# Side-chain swaps in a nanobody designed against ribosomal protein S23

The target was bacterial 30S ribosomal protein S23.

Target sequence: MNVKVIKSYRDLIVWQKAHALGKKVIEICSKFPNIEEARIIKKQFIRAATSIPANIAEGYGGNKGRVFQNSLTIARRETTETDYWLLLSYELGYISHVSIKIFID

Starting nanobody, numbered sequentially along the chain: QVQLQESGGGLVQPGGSLRLSCAASGFTSYAYKDSWVRQAPGEGREWVSSIYNLGDITYYADSVKGRFTIARDNVKNTLYLLMDSLKSDDTAVYYCARQGIFIPEESWGQGTQVTVSS

A model of the two together, with the target as the first chain:
Amino acid sequence: MNVKVIKSYRDLIVWQKAHALGKKVIEICSKFPNIEEARIIKKQFIRAATSIPANIAEGYGGNKGRVFQNSLTIARRETTETDYWLLLSYELGYISHVSIKIFID
Amino acid sequence: QVQLQESGGGLVQPGGSLRLSCAASGFTSYAYKDSWVRQAPGEGREWVSSIYNLGDITYYADSVKGRFTIARDNVKNTLYLLMDSLKSDDTAVYYCARQGIFIPEESWGQGTQVTVSS
Repeated sequence: MNVKVIKSYRDLIVWQKAHALGKKVIEICSKFPNIEEARIIKKQFIRAATSIPANIAEGYGGNKGRVFQNSLTIARRETTETDYWLLLSYELGYISHVSIKIFID
Repeated sequence: QVQLQESGGGLVQPGGSLRLSCAASGFTSYAYKDSWVRQAPGEGREWVSSIYNLGDITYYADSVKGRFTIARDNVKNTLYLLMDSLKSDDTAVYYCARQGIFIPEESWGQGTQVTVSS
């Protein structure tokens, strides 16, 4: 039996899930229409989504007490913001039914 | 926090139909997956069906395809499971659950009993 030792943030399941979701957001945003308001929205969507795993990684590398807790709090806020940008993008028609199905799979 | 409450269970004859409801209140996320999961006596939990609120995309377990229909009413914030052609193997406690797409937390109802018996 091999017990996996946590050696870096890359071993954290919460980070792995956040990283994967960040990549999916970038992929779905690549299909947004090429108009100014969609470009503005995708910048915010991508920033929020990629900030989640970035904050987890940064906090893990620092002091695991207060600094880590602050980073996790920020990551949670970015998760909520990402959730909003997904809803807005869908309601504006920037995300097709086919794309949303692939995204949630 | 979201609160989930199932209703509509009961006793039904084989071949009969039932509609389960799951009323949701509160908030955890804008994008979420709702699911029905059942547990027969002495068995583990078995996933039955899921629906995503964005796009109303549905999935079914092979054991219920063609017989069960999952649906949602966004205005009433209610999840449904329409069960047709019920069999004795469908006897179980049925639970609804909500999971955020980006937020890993999930919420569960207390369950409703469905009994299919002659």

All structures and outcomes here were computed rather than measured, so real binding may differ.

## 1. F102K

The first variant put lysine in place of Phe102 in the nanobody's CDR3, whose ring sat among Leu21, Thr82, Asp83, Leu86 and Phe103 of the target. It scored far below the starting design and was dropped. No reliable binding pose emerged. The likely reason is that this largely nonpolar patch suits an aromatic ring, while lysine would have to shed water from its charged tip to enter it.

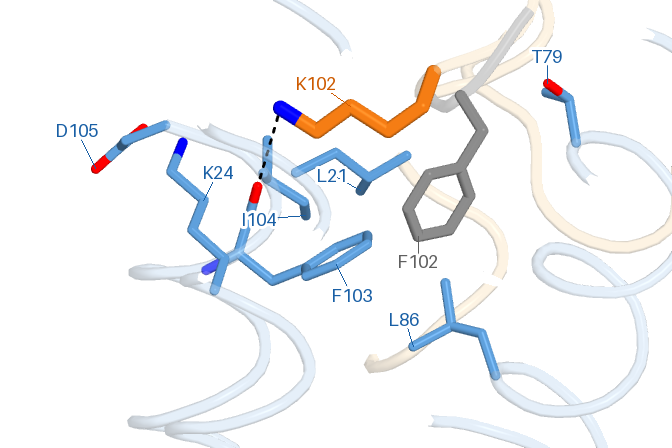
F102K with the old side chain in gray, the new one in orange, and target residues including Leu21, Leu86 and Phe103 in blue. These views use one predicted model apiece and draw its polar contacts as dashes; some don't hold up in repeat predictions, and the text doesn't count them.

## 2. S29D/L54F

Ser29 in CDR1 only grazed the target's Asp83, while Leu54 in CDR2 rested against target Leu86, Tyr90 and Ile100. Changing them to aspartate and phenylalanine gave a much poorer predicted binder than the start. The nanobody could not be placed with confidence. Repulsion between two aspartates and crowding by the larger ring were both plausible, but the paired swaps could not be separated.

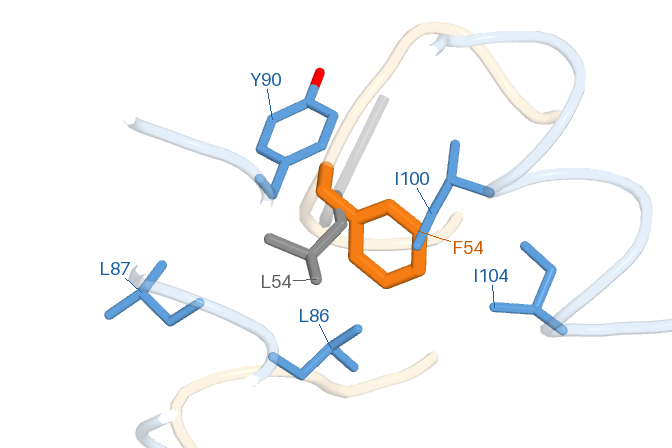
L54F laid onto the earlier design's pose, near target Leu86, Tyr90 and Ile100.

## 3. S29D/Y30S

The same aspartate swap was combined with serine in place of the binder's Tyr30. That tyrosine lay against target Asp83, Tyr84 and Leu87, and its backbone formed a hydrogen bond to Asp83. This variant scored far below the start, with no dependable pose. Serine probably could not cover the surface that the ring had covered, although the added negative charge may also have hurt.

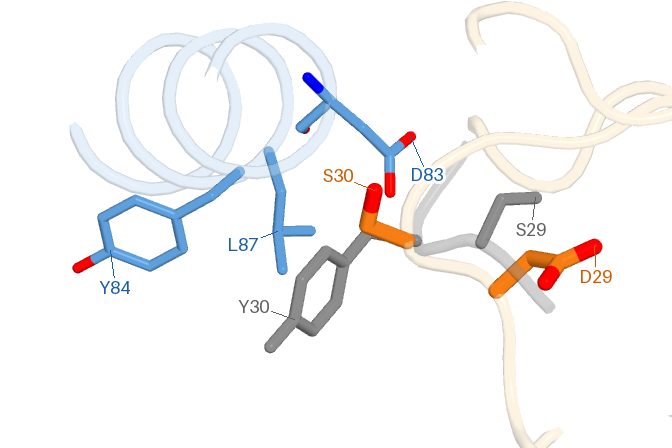
S29D/Y30S laid onto the earlier design's pose, beside target Asp83, Tyr84 and Leu87.

## 4. S29I/Y30R

Here the binder's Ser29, at the edge of target Asp83, became isoleucine, and its Tyr30, spanning target Asp83, Tyr84 and Leu87, became arginine. The result was a far poorer predicted binder than the start. Arginine can pair with aspartate in principle, but no trustworthy pose supported that here. Losing the flat aromatic face, adding bulk next door, or both may have been responsible.

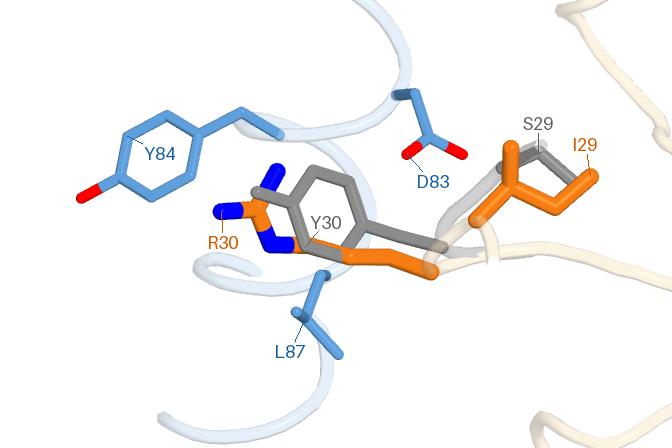
S29I/Y30R with target Asp83, Tyr84 and Leu87.

## 5. Y59T

Threonine replaced Tyr59 in CDR2, which had a hydrogen bond to the target's Asp105. The variant scored about level with the start, which remained the best design so far. Thr59 made no lasting contact, while the binder's Ala31 gained one with target Leu86 and its Ile101 with target Phe103. Either the hydrogen bond was worth little, as is common where water competes, or the new contacts offset its loss.

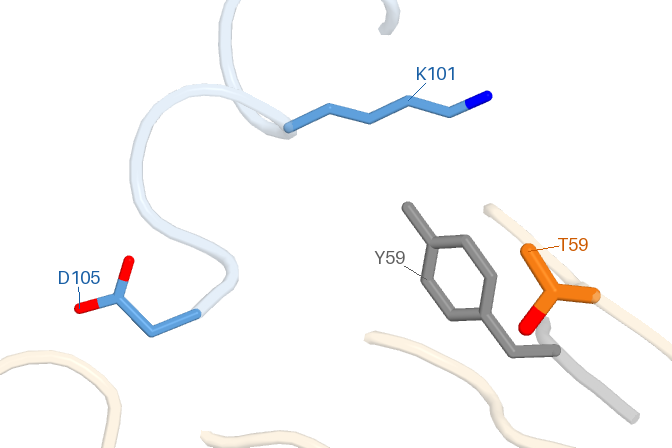
Y59T near target Lys101 and Asp105.

## 6. Y32F

This swap removed the hydroxyl from Tyr32 in CDR1, a residue with no persistent contact with the target. It scored far below the start and left the pose uncertain. The interface contacts did not explain this. The hydroxyl might have helped hold the nanobody's own loops in shape, but that is a guess.

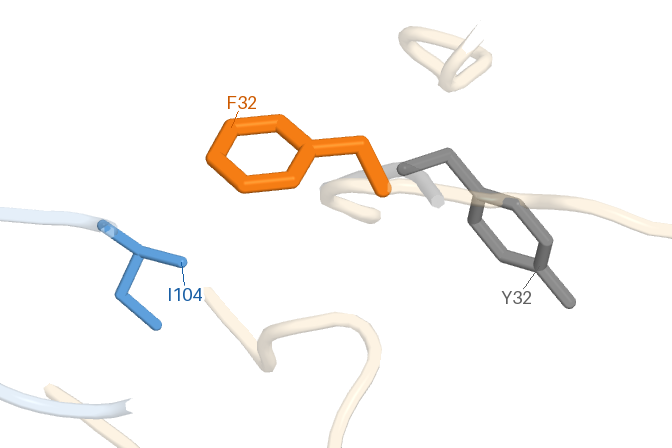
Y32F laid onto the earlier design's pose, with target Ile104.

## 7. A31T

Ala31 in CDR1, which met the target only through a backbone hydrogen bond to Asp83, became threonine. The variant scored far above the start and became the best design so far, so A31T was carried forward.

Thr31 kept the backbone bond, added a side-chain hydrogen bond to Asp83, and settled against target Leu86 and Leu87. Threonine carries a hydroxyl and a methyl group on the same carbon, which probably suited a spot where an acid sits about one helical turn from a pair of leucines.

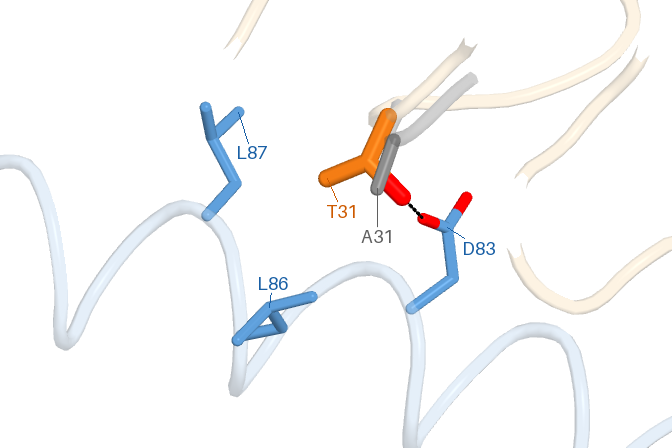
A31T beside target Asp83, Leu86 and Leu87.

## 8. L54P

With Thr31 in place, proline replaced the binder's Leu54, which touched target Leu86, Tyr90 and Ile100. This was a much poorer predicted binder than the best design so far. Pro54 reached only Tyr90, and the neighboring binder residue Gly55 lost its backbone hydrogen bond to that tyrosine. Proline's short ring probably left the hydrophobic patch underfilled, and its restricted backbone may also have reshaped the CDR2 turn.

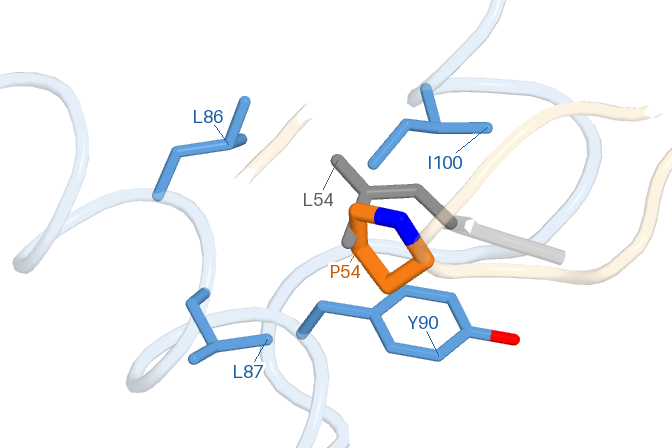
L54P with target Leu86, Leu87, Tyr90 and Ile100.

## 9. Y52S

Tyr52 in CDR2, which leaned on the target's Ile104, was shortened to serine. The variant scored far below the best design so far, and no convincing complex was predicted. Serine keeps a hydroxyl but lacks the ring, which suggests that the position needed nonpolar bulk, either to reach Ile104 or to support the surrounding loop.

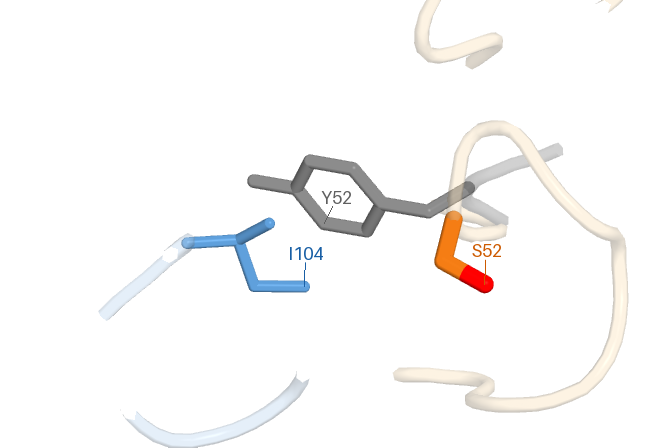
Y52S laid onto the earlier design's pose, next to target Ile104.

## 10. S29Y

The binder's Ser29, in marginal contact with target Asp83, was changed to tyrosine. This scored below the best design so far. Tyr29 still only brushed Asp83, so the larger side chain found nothing new to hold. The contacts gave no clear cause for the decline.

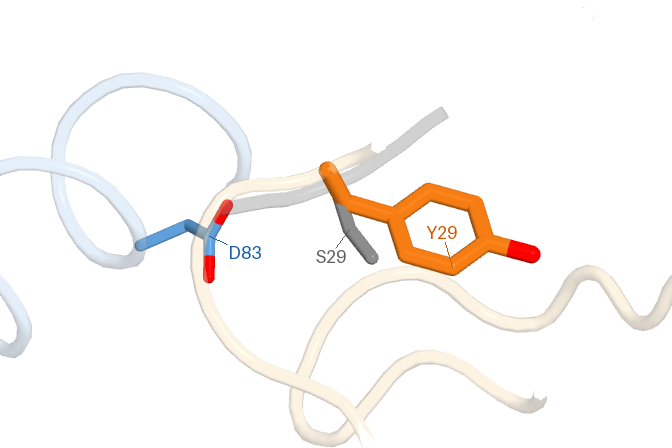
S29Y near target Asp83.

## 11. Y30R/Y52H

Two binder tyrosines changed together. Tyr30, against target Asp83, Tyr84 and Leu87, became arginine, and Tyr52, against target Ile104, became histidine. A far poorer predicted binder than the best design so far resulted, without a reliable pose. Both swaps put more polar groups beside hydrophobic target residues, which may explain it. As in variant 4, Y30R came with a partner, so its own share was unknown.

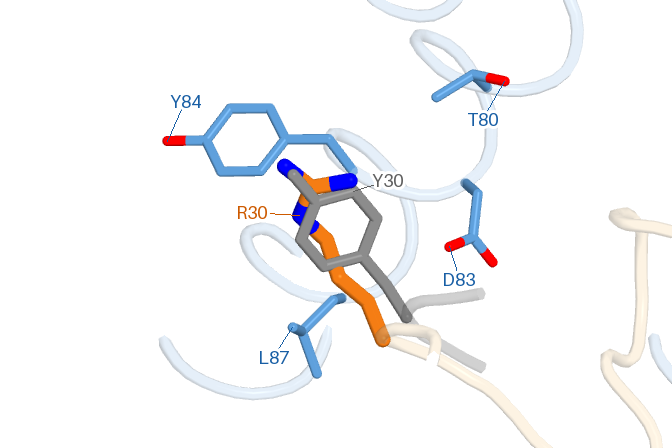
Y30R with target Thr80, Asp83, Tyr84 and Leu87.

## 12. G55N

Asparagine replaced Gly55 in CDR2, whose backbone was hydrogen-bonded to target Tyr90. The variant was a poorer predicted binder than the best design so far. Asn55 lay against Tyr90 without that bond, and the binder's Ile57 lost touch with target His97, Ile100 and Ile104. Adding a side chain apparently shifted the loop, so the cost extended beyond the swapped residue.

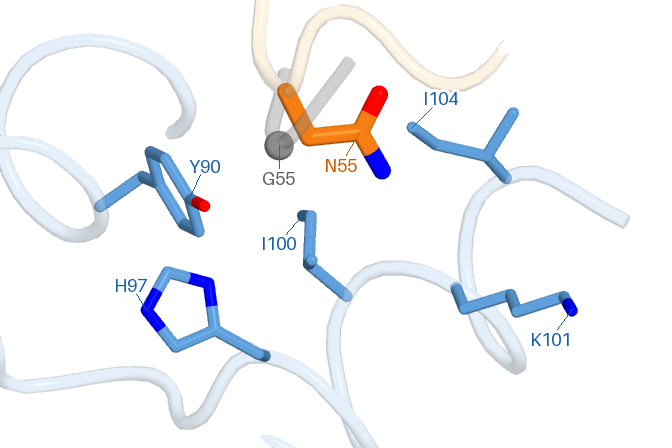
G55N with target Tyr90, His97, Ile100 and Ile104.

## 13. T31M

The binder's Thr31, hydrogen-bonded to target Asp83 and touching Leu86 and Leu87, became methionine. This scored far below the best design so far. Met31 kept the backbone bond and the Leu86 contact and reached target Ile104, but gave up the side-chain bond and Leu87. Extra hydrophobic reach seemingly could not replace a short side chain that matched both the acid and the leucines.

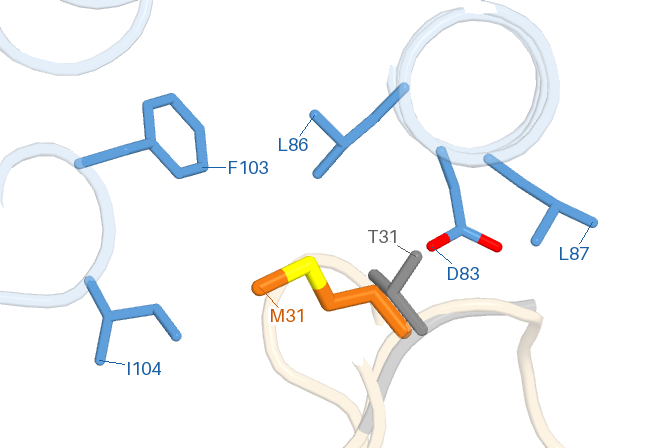
T31M among target Asp83, Leu86, Leu87 and Ile104.

## 14. Y30L/I57L

Leucine went into two binder positions: Tyr30, which covered target Asp83, Tyr84 and Leu87, and Ile57 in CDR2, which touched target His97, Ile100, Lys101 and Ile104. The pair scored far below the best design so far.

Leu30 retained the tyrosine's partners, but Leu57 kept only Ile100 and Lys101, and the binder's Tyr59 lost its bond to target Asp105. New contacts from binder Thr31 to target Asp83, and from binder Ile101 to target Leu86 and Phe103, did not compensate. Shape probably mattered at one or both sites, since leucine is neither flat like tyrosine nor branched near the backbone like isoleucine.

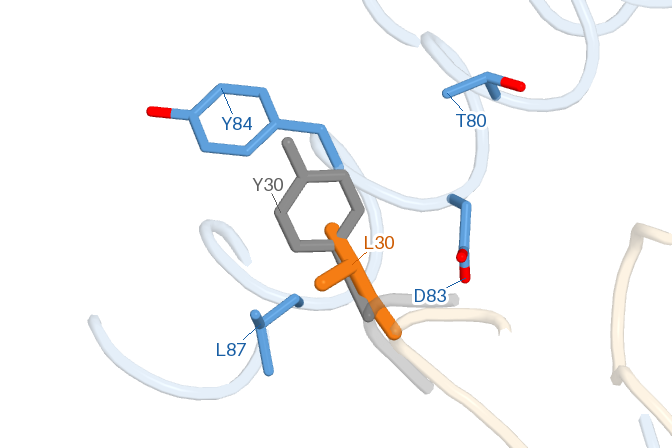
Y30L beside target Thr80, Asp83, Tyr84 and Leu87.

## 15. Y52L/L54I

In CDR2, leucine replaced Tyr52, which faced target Ile104, and isoleucine replaced Leu54, which faced target Leu86, Tyr90 and Ile100. The variant scored about the same as the best design so far and was not kept. Both new residues held the old partners, while target Ile104 lost contact with the binder's Ile57 and gained it with Ile101. In this combination at least, position 52 did not need a ring, and a sizeable nonpolar side chain seemed sufficient.

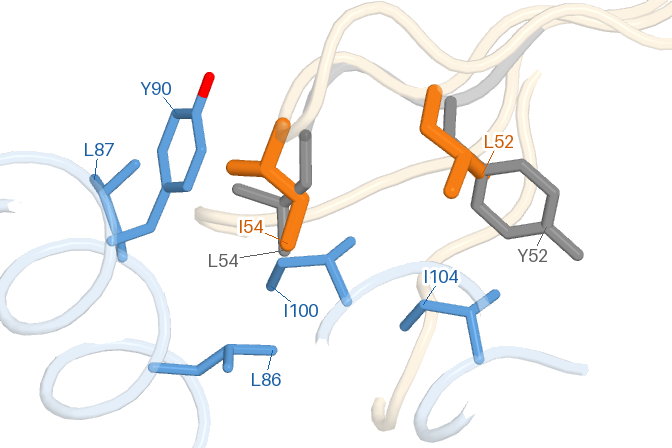
Y52L/L54I with target Leu86, Tyr90, Ile100 and Ile104.

## 16. S29W

Tryptophan took the place of the binder's Ser29, which only skimmed target Asp83. It made a poorer predicted binder than the best design so far. Trp29 had the same faint contact, leaving the drop unexplained by the interface. Together with S29Y, this suggested that a large ring here carried some cost while finding no target surface to cover.

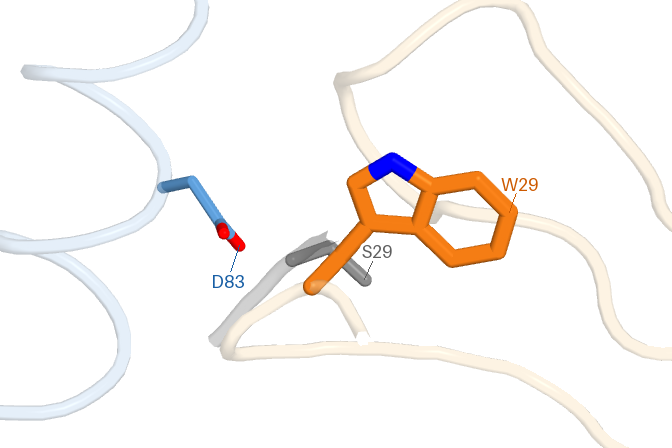
S29W near target Asp83.

## 17. S29N/G55E

The binder's Ser29, on the fringe of target Asp83, became asparagine, and its Gly55, bonded through the backbone to target Tyr90, became glutamate. This variant scored far below the best design so far and had no well-defined pose. Glutamate may have disturbed the CDR2 turn, as asparagine appeared to in variant 12, though a contribution from S29N could not be excluded.

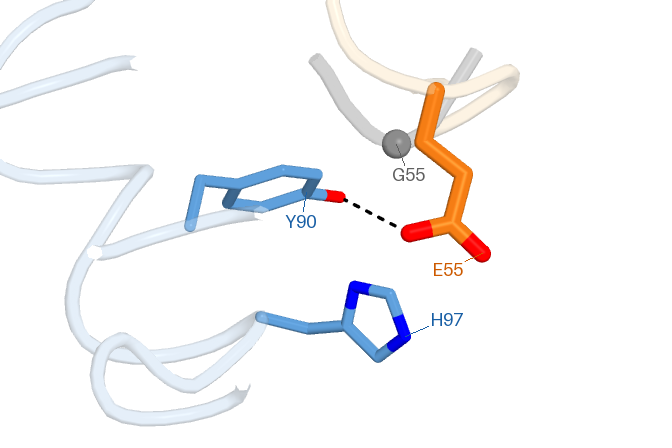
G55E with target Tyr90 and His97.

## 18. L54I/I103Q

Isoleucine replaced the binder's Leu54, set against target Leu86, Tyr90 and Ile100, and glutamine replaced Ile103 in CDR3, which lightly brushed target Thr79, Thr80 and Asp83. The variant scored above the best design so far and took its place, carrying both swaps forward alongside A31T.

Ile54 kept the same partners, and Gln103 made no stable contact. The binder's Phe102 gained target Thr79, while its Ile57 lost target His97. L54I had also appeared in the level result of variant 15, which hints that a polar residue at 103 helped CDR3 settle. Neither swap was tested alone, however, so the credit belongs to the pair.

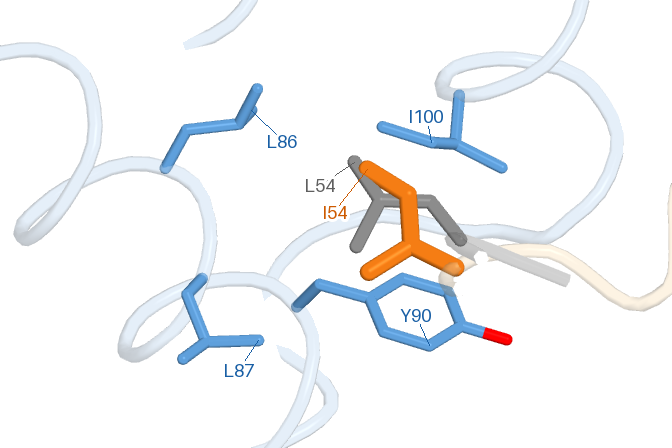
L54I with target Leu86, Leu87, Tyr90 and Ile100.

## 19. T31A

In this new background, the binder's Thr31, bonded to target Asp83 and resting on Leu86 and Leu87, was returned to alanine. The result was a far poorer predicted binder than the best design so far.

Ala31 merely touched Asp83, with no hydrogen bonds or leucine contacts, and the binder's Tyr30 also lost its backbone bond to Asp83. Binder Phe27 and Tyr30 picked up target Thr80, and binder Ile54 picked up target Leu87. This rearrangement suggested that threonine had been holding CDR1 in position on the helix.

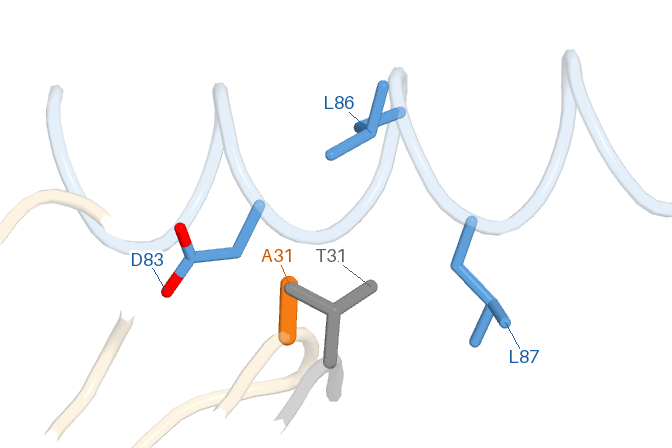
T31A beside target Asp83, Leu86 and Leu87.

## The best design and what this target wants

The best design overall was variant 18, carrying A31T/L54I/I103Q. It scored far above the start, and its interface was predicted with confidence.

Final nanobody: QVQLQESGGGLVQPGGSLRLSCAASGFTSYTYKDSWVRQAPGEGREWVSSIYNIGDITYYADSVKGRFTIARDNVKNTLYLLMDSLKSDDTAVYYCARQGIFQPEESWGQGTQVTVSS

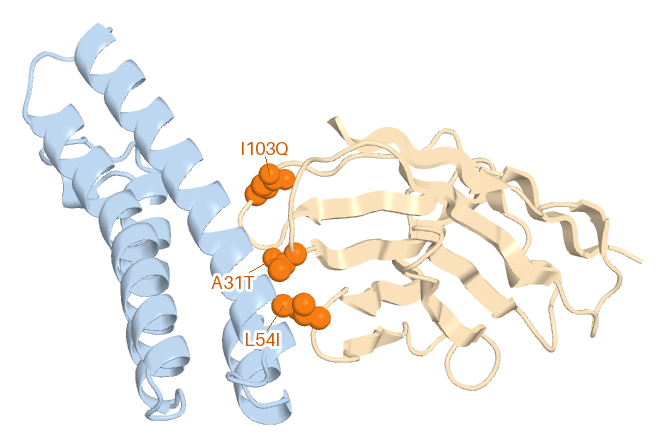
The final complex, with the target in pale blue, the nanobody in pale orange, and side chains that differ from the start as orange spheres.

The predictions favored a binder that covered the target's hydrophobic helical surface while offering hydrogen bonds to its Asp83. The clearest preference was threonine at binder position 31, which served both that acid and the nearby leucines, where alanine and methionine scored far lower. Binder Tyr30 added a backbone bond and a broad ring, though it was only ever changed in pairs. In CDR3, Phe102 filled the patch around target Leu21, Leu86 and Phe103, and polar glutamine was acceptable next to it.

In CDR2, the predictions favored tyrosine or leucine at 52, leucine or isoleucine at 54, and glycine at 55 with its backbone bond to target Tyr90. Binder Ile57 extended the contact to target Lys101 and Ile104, while Tyr59 appeared replaceable.

They disfavored lysine at binder position 102, serine at 52, proline at 54, the side chains tried at 55 and large rings at 29. They also disfavored removing the hydroxyl of the binder's Tyr32, so a residue without steady target contact should not be assumed free to change.